Interface mutations in an antibody Fv designed against an Acetobacter DUF1491 family protein

The starting design was an antibody Fv modelled against a DUF1491 family protein from Acetobacter, with VH lying along a strand of the target and VL mainly against a helix. All structures and binding effects described here were predicted by computation, and none was measured.

Target sequence: MSSDTPPRLRTDLVARALLRQSGLDGRSAMLLRKGDPDAGGILVVLAGRNGEGIVLSQTRTDAGEPAWRRGTGTDPVPPEQIQTYIDRQLQYDPDLWVLEIETTDFSPPFEAILI

Starting design, numbered sequentially along each chain: VH: EVQLVESGGGLVQPGGSLRLSCAASGFTFSRAFMNWVRQAPGKGLEWVGEILSKLNSYTTHYAESVKGRFTISRDDSKNSLYLQMNSLKTEDTAVYYCARLLQQYYSGSEPLWEGDPWGQGTTVTVSS VL: DIVMTQTPLSLSVTPGQPASISCKSSQSLDYNDKYVFLNWVLQKPGQSPQRLIYENSNRASGVPDRFSGSGSGTDFTLKISRVEAEDVGVYYCMQDTNYLTFGQGTKLEIK

The predicted pose of the binder on its target:
Amino acid sequence: MSSDTPPRLRTDLVARALLRQSGLDGRSAMLLRKGDPDAGGILVVLAGRNGEGIVLSQTRTDAGEPAWRRGTGTDPVPPEQIQTYIDRQLQYDPDLWVLEIETTDFSPPFEAILI
Amino acid sequence: EVQLVESGGGLVQPGGSLRLSCAASGFTFSRAFMNWVRQAPGKGLEWVGEILSKLNSYTTHYAESVKGRFTISRDDSKNSLYLQMNSLKTEDTAVYYCARLLQQYYSGSEPLWEGDPWGQGTTVTVSS
Amino acid sequence: DIVMTQTPLSLSVTPGQPASISCKSSQSLDYNDKYVFLNWVLQKPGQSPQRLIYENSNRASGVPDRFSGSGSGTDFTLKISRVEAEDVGVYYCMQDTNYLTFGQGTKLEIK
């Protein structure tokens, strides 16, 4: 018996959905960088009022489920460290999308498994 | 609030060149994706091209009708966007607008989610 | 590139009557019945273009509720339930999945 698996969501659509969902809570959400529209990965900057933030990067759980990790660590970092982290990730993977979402608690305003 | 002011339009002969400018204020220009859109007399809107931010290495994309003749550039220190138009044709006659399109999202109370305003445009006339 | 086709290209309407404008895209603009990359733009005479509808069905700030957008996939419709004199101008559908492309425009006039 064959099964039809739905196609993977195109990354440009996932990025637009994350931005739209984040903006619905009255937050500022912004597309900072376009990546590969079909299969690119996504970085999410959770930014505070002073520009400090945490960068989330896509990963998977041990069970293979989509998840996010705090690539810059658990505490917010200054803007220059955010930029350094992003620049390094782009050197390794130029297909990445970068989103920025305003936050006061440095938690994603979208449903996410954080590991 | 957000303001976009185009300038540099004028009368030019076919085969000539012209450089348009767009002065921006009211938003963080260096992070914005910027666009040029034009409208020929009595015709519809036509997208001309885009230039992305520094984080995208200032990558540009152009409509096929202008590719190879037009060059978009920006100077983030001056909050300015430019359109260099070479080898101009009579069909390039139009009002040219700059715009930051669909990059900022937020909601809540009205009117937070209307898009950015377009500028008033600058007129380019290509004729003998 | 995604081609956007509007019909009609011209529309003459008696004030108070409804109007309807159709837009077809060469590729689907919606995904998962939730994400729709279709906008409507109005250019009133002598003015710059302004966004009327974004994401197919959401009115921009200040847009009266007599304007509504609907449709899915490749077929979209802008409706004006009762046309008023200030509604004259050229209406464009616009897609924004990656780059921008516009329909040819529909000129709305009052009879």

VH Phe33 covered target Leu31 to Lys34, and that lysine also met VH Glu50, Leu52 and Asn56. In CDR-H3, VH Gln103 and Tyr105 formed backbone hydrogen bonds with target Leu31 and Ala29. On the helix, target Arg16 and Arg20 made salt bridges with VL Asp96 and Glu55, respectively.

(1) VL Tyr99→Arg ranked better than the starting design and became the incumbent, the basis for further mutation and comparison. The CDR-L3 tyrosine had made no steady target contact, and the arginine only grazed target Lys34. Elsewhere, VL Gln27 gained packing against target Arg10, and VL Phe37 against target Ala17, so the benefit may have been indirect.

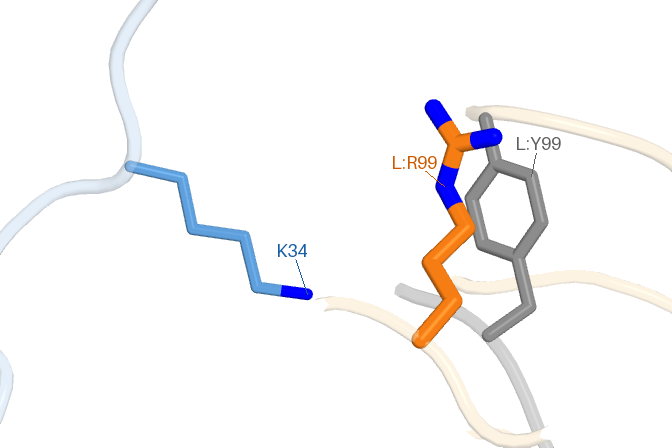
VL Tyr99→Arg beside target Lys34, with the old side chain in gray, the new one in orange and the target in blue. Only one of the repeated predictions is pictured each time, with dashes for its possible hydrogen bonds; a bond that most other predictions lack is treated as absent in the text.

(2) VH Pro111→Glu left the ranking essentially unchanged and was not kept. The CDR-H3 proline had rested against target Arg20, whereas the glutamate found no lasting partner. Placing an acid near an arginine was thus not enough to produce a salt bridge.

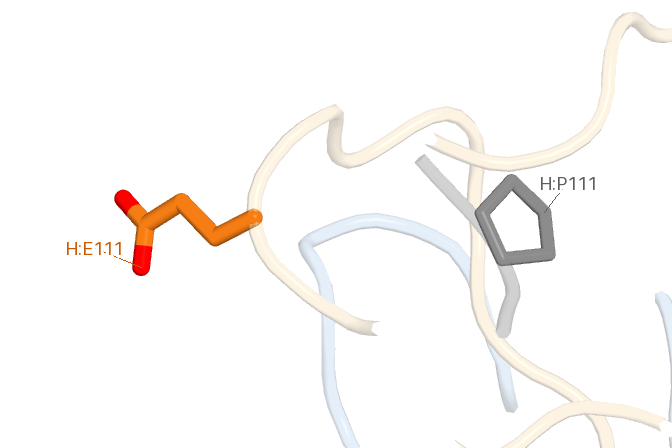
VH Pro111→Glu, with the old binder laid onto the new pose and no target residue near enough to draw.

(3) VH Arg31→Phe with VH Leu52→Glu was predicted to destabilize the complex greatly. Phenylalanine preserved the packing against target Met30 but gave up the salt bridge to target Glu100. Glutamate lay against target Lys34, as leucine had, without forming an ion pair. VH Phe33 and Leu55 also lost contact with target Arg33. Either mutation could have contributed.

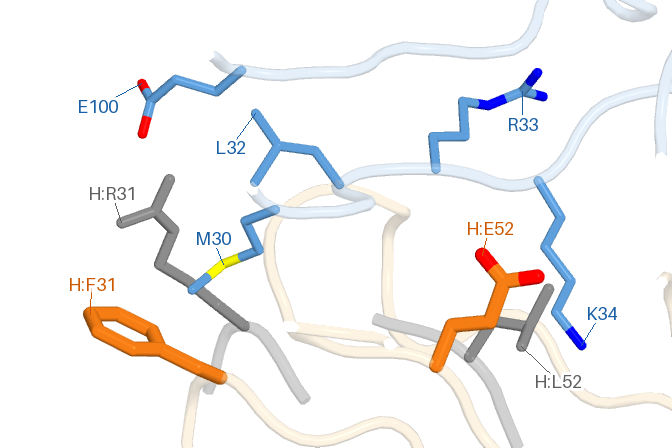
VH Arg31→Phe and Leu52→Glu among target Met30, Leu32, Arg33, Lys34 and Glu100.

(4) The mutant combining VH Pro111→Leu and VL Tyr31→Arg ranked far worse than the incumbent. Leucine lost the proline's contact with target Arg20 and only brushed target Leu24. The CDR-L1 tyrosine had covered target Leu9, Val14 and Ala17; arginine instead met target Leu13 and paired with Asp12, close to the like charge of Arg10. Lost hydrophobic packing and repulsion may have outweighed the new salt bridge, although the mutations were not separated.

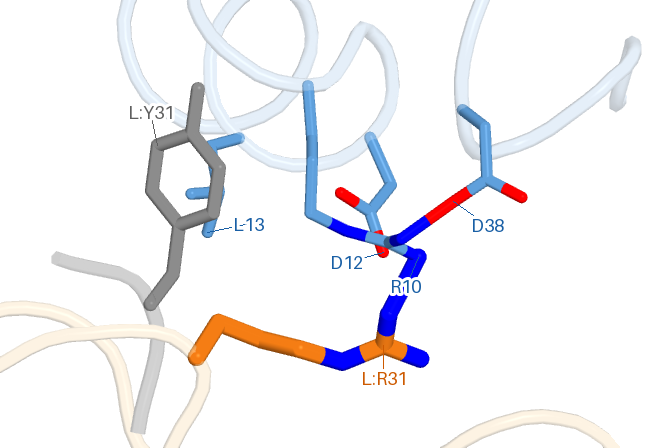
VL Tyr31→Arg near target Arg10, Asp12, Leu13 and Asp38, with the old binder laid onto the new pose.

(5) VH Asn56→Arg ranked far worse. The CDR-H2 asparagine had packed against target Arg33 and hydrogen-bonded to the backbone of target Lys34. The mutant could not be placed reliably, leaving its contacts unknown, but a long side chain may fit poorly where a short amide reached the backbone.

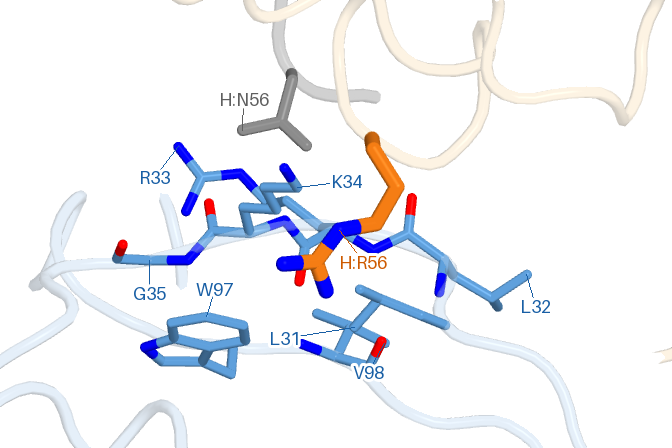
VH Asn56→Arg laid onto the earlier design's pose, near target Leu31 to Gly35, Trp97 and Val98.

(6) VH Tyr105→Leu was predicted to destabilize the complex. Tyrosine had lain against target Arg16, Leu19 and Arg20, with hydrogen bonds to Arg16 and the Ala29 backbone. Leucine contacted only target Met30, and VH Gln103 lost its packing against target Leu31. The aliphatic replacement apparently brought too little to offset these losses.

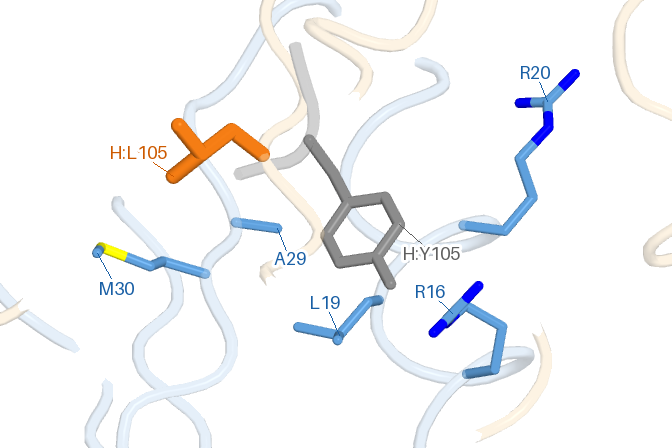
VH Tyr105→Leu with target Arg16, Leu19, Arg20, Ala29 and Met30.

(7) With VL Thr97→Trp, the design ranked worse. The CDR-L3 threonine had packed against target Asp12, which the larger tryptophan scarcely reached. The pose shifted, separating VL Gln27 from target Arg10 and VH Tyr105 from target Arg20, which suggested that the indole was accommodated at the expense of other contacts.

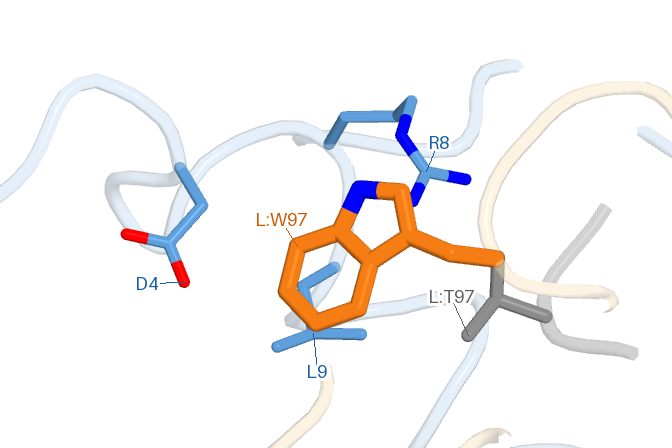
VL Thr97→Trp near target Asp4, Arg8 and Leu9, with the old binder laid onto the new pose.

(8) VH Tyr105→Lys together with VL Asn98→Arg ranked worse. Lysine exchanged the tyrosine's contacts for packing against target Met30. Arginine retained contact with target Pro37 and formed salt bridges to target Asp12 and Asp38, but it lost the backbone hydrogen bond to target Lys34 and lay against target Arg10. Added positive charge may have been unfavorable on this arginine-rich surface, though neither mutation was tested alone.

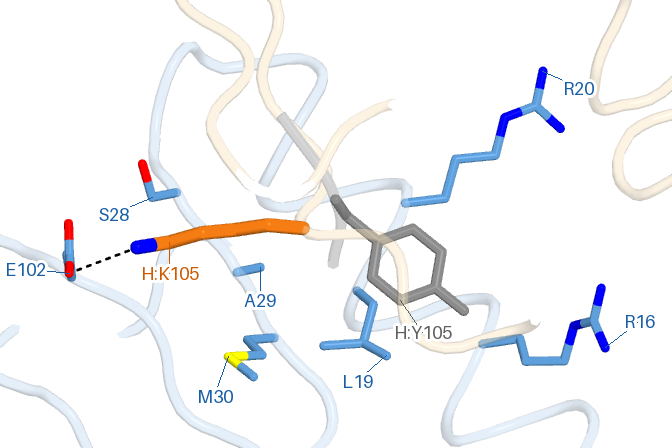
VH Tyr105→Lys with target residues including Arg16, Leu19, Arg20, Ala29 and Met30.

(9) For VH Leu52→Gln, a large destabilization was predicted. Both side chains packed against target Lys34, while the backbone pairing with target Leu31 passed from VH Gln103 to Gln104. These contacts did not readily explain the size of the effect. Since the mutant carrying glutamate here had also fared badly, the hydrocarbon stem of the lysine may prefer a nonpolar neighbor.

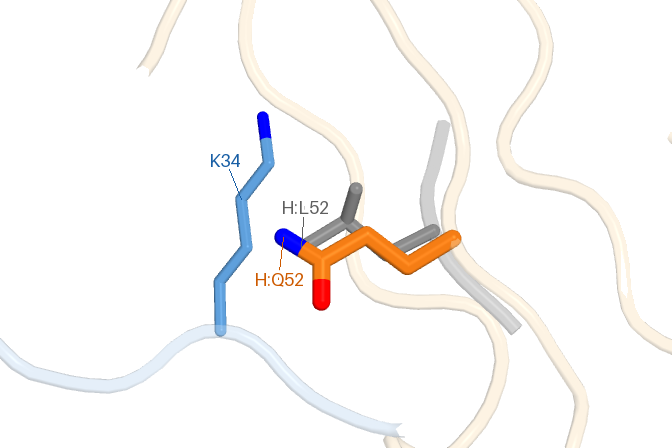
VH Leu52→Gln beside target Lys34.

(10) VH Asn56→Met ranked far worse than the incumbent. No dependable pose emerged to show what replaced the asparagine's contacts with target Arg33 and Lys34. A neutral and a charged replacement had now behaved alike, pointing tentatively to a need for asparagine's compact shape and hydrogen bonding.

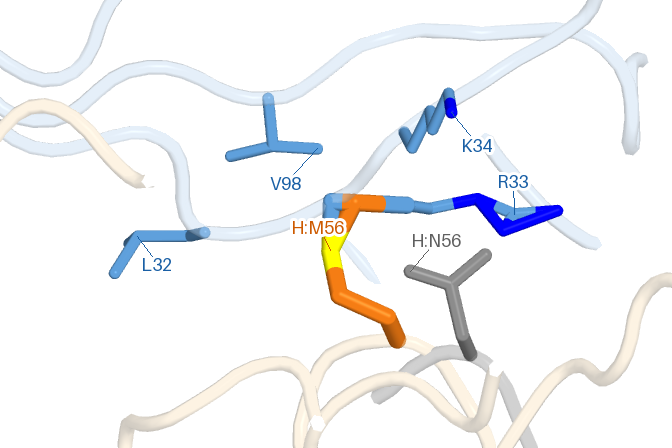
VH Asn56→Met with target Leu32, Arg33, Lys34 and Val98.

(11) VH Leu102→Met ranked level with the incumbent, which was retained. Leucine had made only glancing contact with target Arg16, and methionine was similarly marginal at target Leu31. An exchange between similar hydrophobic residues probably had little to alter here.

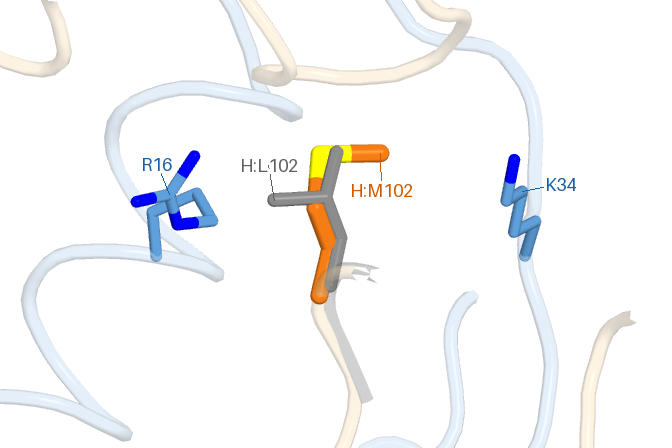
VH Leu102→Met with target Arg16 and Lys34.

(12) The pair VH Tyr105→Arg and VH Tyr106→Ala was predicted to destabilize the complex. Arginine gave up the helix contacts, instead hydrogen-bonding to target Ser28 and packing against Met30. VH residue 106, previously just touching target Arg27 and Ser28, took over the backbone bond to Ala29. The loop seemed to have slipped along the strand, with neither aromatic ring left to cover the helix.

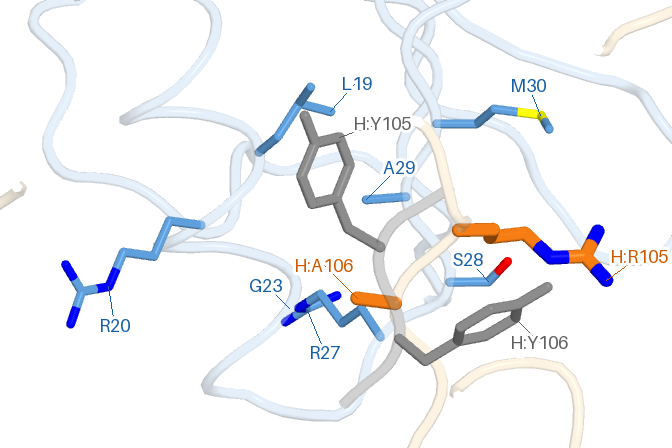
VH Tyr105→Arg and Tyr106→Ala with target Leu19, Arg20, Gly23 and Arg27 to Met30.

(13) VL Asp96→Gly with VL Arg99→Pro made no appreciable difference to the ranking, and neither was carried forward. Glycine lost the salt bridge and backbone hydrogen bond to target Arg16, and proline lacked the arginine's faint contact with target Lys34. VH Ser53 gained a hydrogen bond to the backbone of target Leu32, but the contacts did not explain why the losses cost so little.

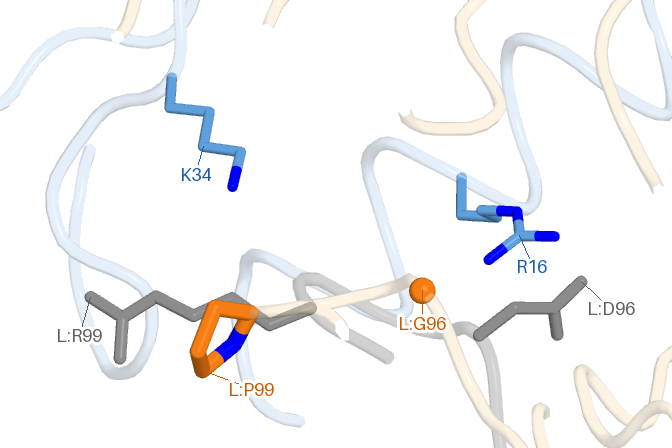
VL Asp96→Gly and Arg99→Pro with target Arg16 and Lys34.

(14) VH Phe33→Met ranked worse. Methionine still reached target Leu31, Arg33 and Lys34, but no longer Leu32. A broad, rigid ring probably covered this stretch more effectively than a narrow, flexible side chain.

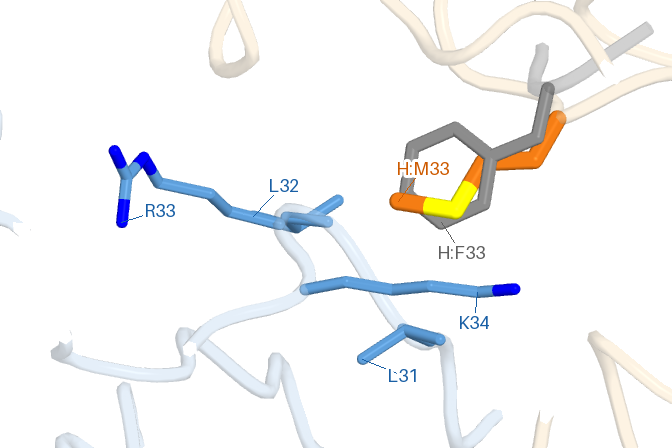
VH Phe33→Met against target Leu31, Leu32, Arg33 and Lys34.

(15) VH Tyr105→Glu with VL Asp30→Ser was predicted to stabilize the complex, and this mutant became the incumbent. Glutamate traded the tyrosine's contacts for packing against target Met30, and VH Gln104 replaced Gln103 in bonding to the backbone of target Leu31. Serine, like the aspartate before it, only skimmed target Leu13, and also brushed Leu9. Leucine, lysine and arginine at VH 105 had likewise reached target Met30, so that contact alone could not explain the gain. Negative charge may have suited the basic surroundings, but the contribution of each mutation remained unresolved.

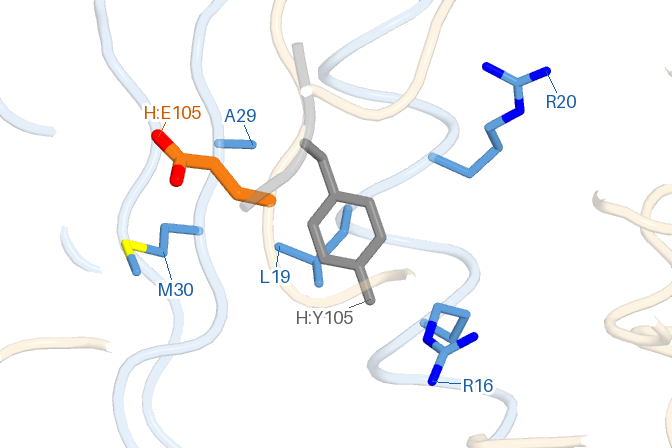
VH Tyr105→Glu with target Arg16, Leu19, Arg20, Ala29 and Met30.

(16) VH Gln104→Leu combined with VH Gly108→Trp ranked worse than the new incumbent. Glutamine had packed against target Met30 and Leu31 and bonded to the Leu31 backbone through both its main chain and side chain. Leucine turned to target Arg16 and Leu19 instead. Tryptophan added packing and a backbone bond at target Gly26, which glycine had only grazed, while the backbone pairing of VH Tyr106 moved from target Ala29 to Ser28. Disturbed pairing along the strand plausibly outweighed the new contacts.

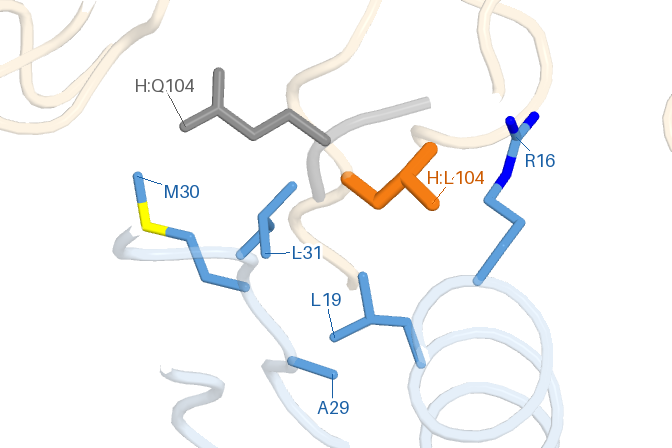
VH Gln104→Leu with target Arg16, Leu19, Ala29, Met30 and Leu31.

The best design overall was mutant 15, which carried VL Tyr99→Arg, VL Asp30→Ser and VH Tyr105→Glu. It ranked far better than the starting design, and its interface was predicted with confidence.

Final design: VH: EVQLVESGGGLVQPGGSLRLSCAASGFTFSRAFMNWVRQAPGKGLEWVGEILSKLNSYTTHYAESVKGRFTISRDDSKNSLYLQMNSLKTEDTAVYYCARLLQQEYSGSEPLWEGDPWGQGTTVTVSS VL: DIVMTQTPLSLSVTPGQPASISCKSSQSLSYNDKYVFLNWVLQKPGQSPQRLIYENSNRASGVPDRFSGSGSGTDFTLKISRVEAEDVGVYYCMQDTNRLTFGQGTKLEIK

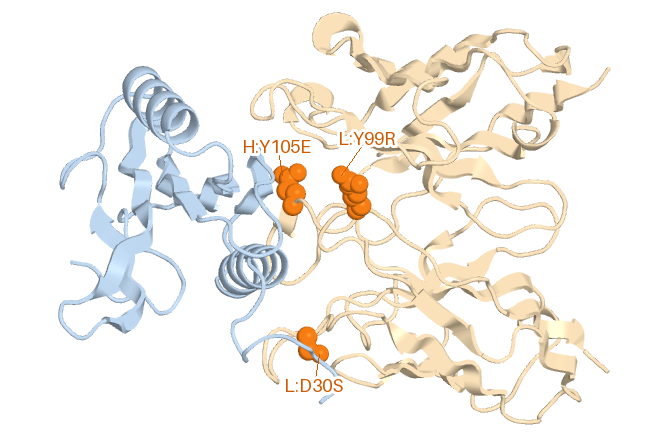
The final complex, with the target in pale blue, the binder in pale orange and the side chains that differ from the start as orange spheres.

Along the target strand and the adjoining Lys34, the predictions favored an aromatic ring at VH 33, a nonpolar side chain at VH 52 and a short amide at VH 56, each supported by single mutations. Salt bridges from VH Arg31 to target Glu100 and from VH Glu50 to target Lys34 flanked this core. In the preferred CDR-H3 arrangement, VH Gln104 bonded to the target backbone, VH Glu105 lay against target Met30, and VH Tyr106 assumed the contacts with target Leu19, Arg20 and Ala29 once made by its neighbor.

Over the target helix, the favored design kept the aromatic VL Tyr31, Tyr35 and Phe37 and the small VL Thr97. VL Glu55 and Asp96 faced target Arg20 and Arg16, although the aspartate was dispensable in one double mutant. The predictions argued against polar residues at VH 52, long side chains at VH 56 and bulk at VL 97 and, less certainly because the evidence came from paired mutations, against positive charge at VH 105, VL 31 or VL 98.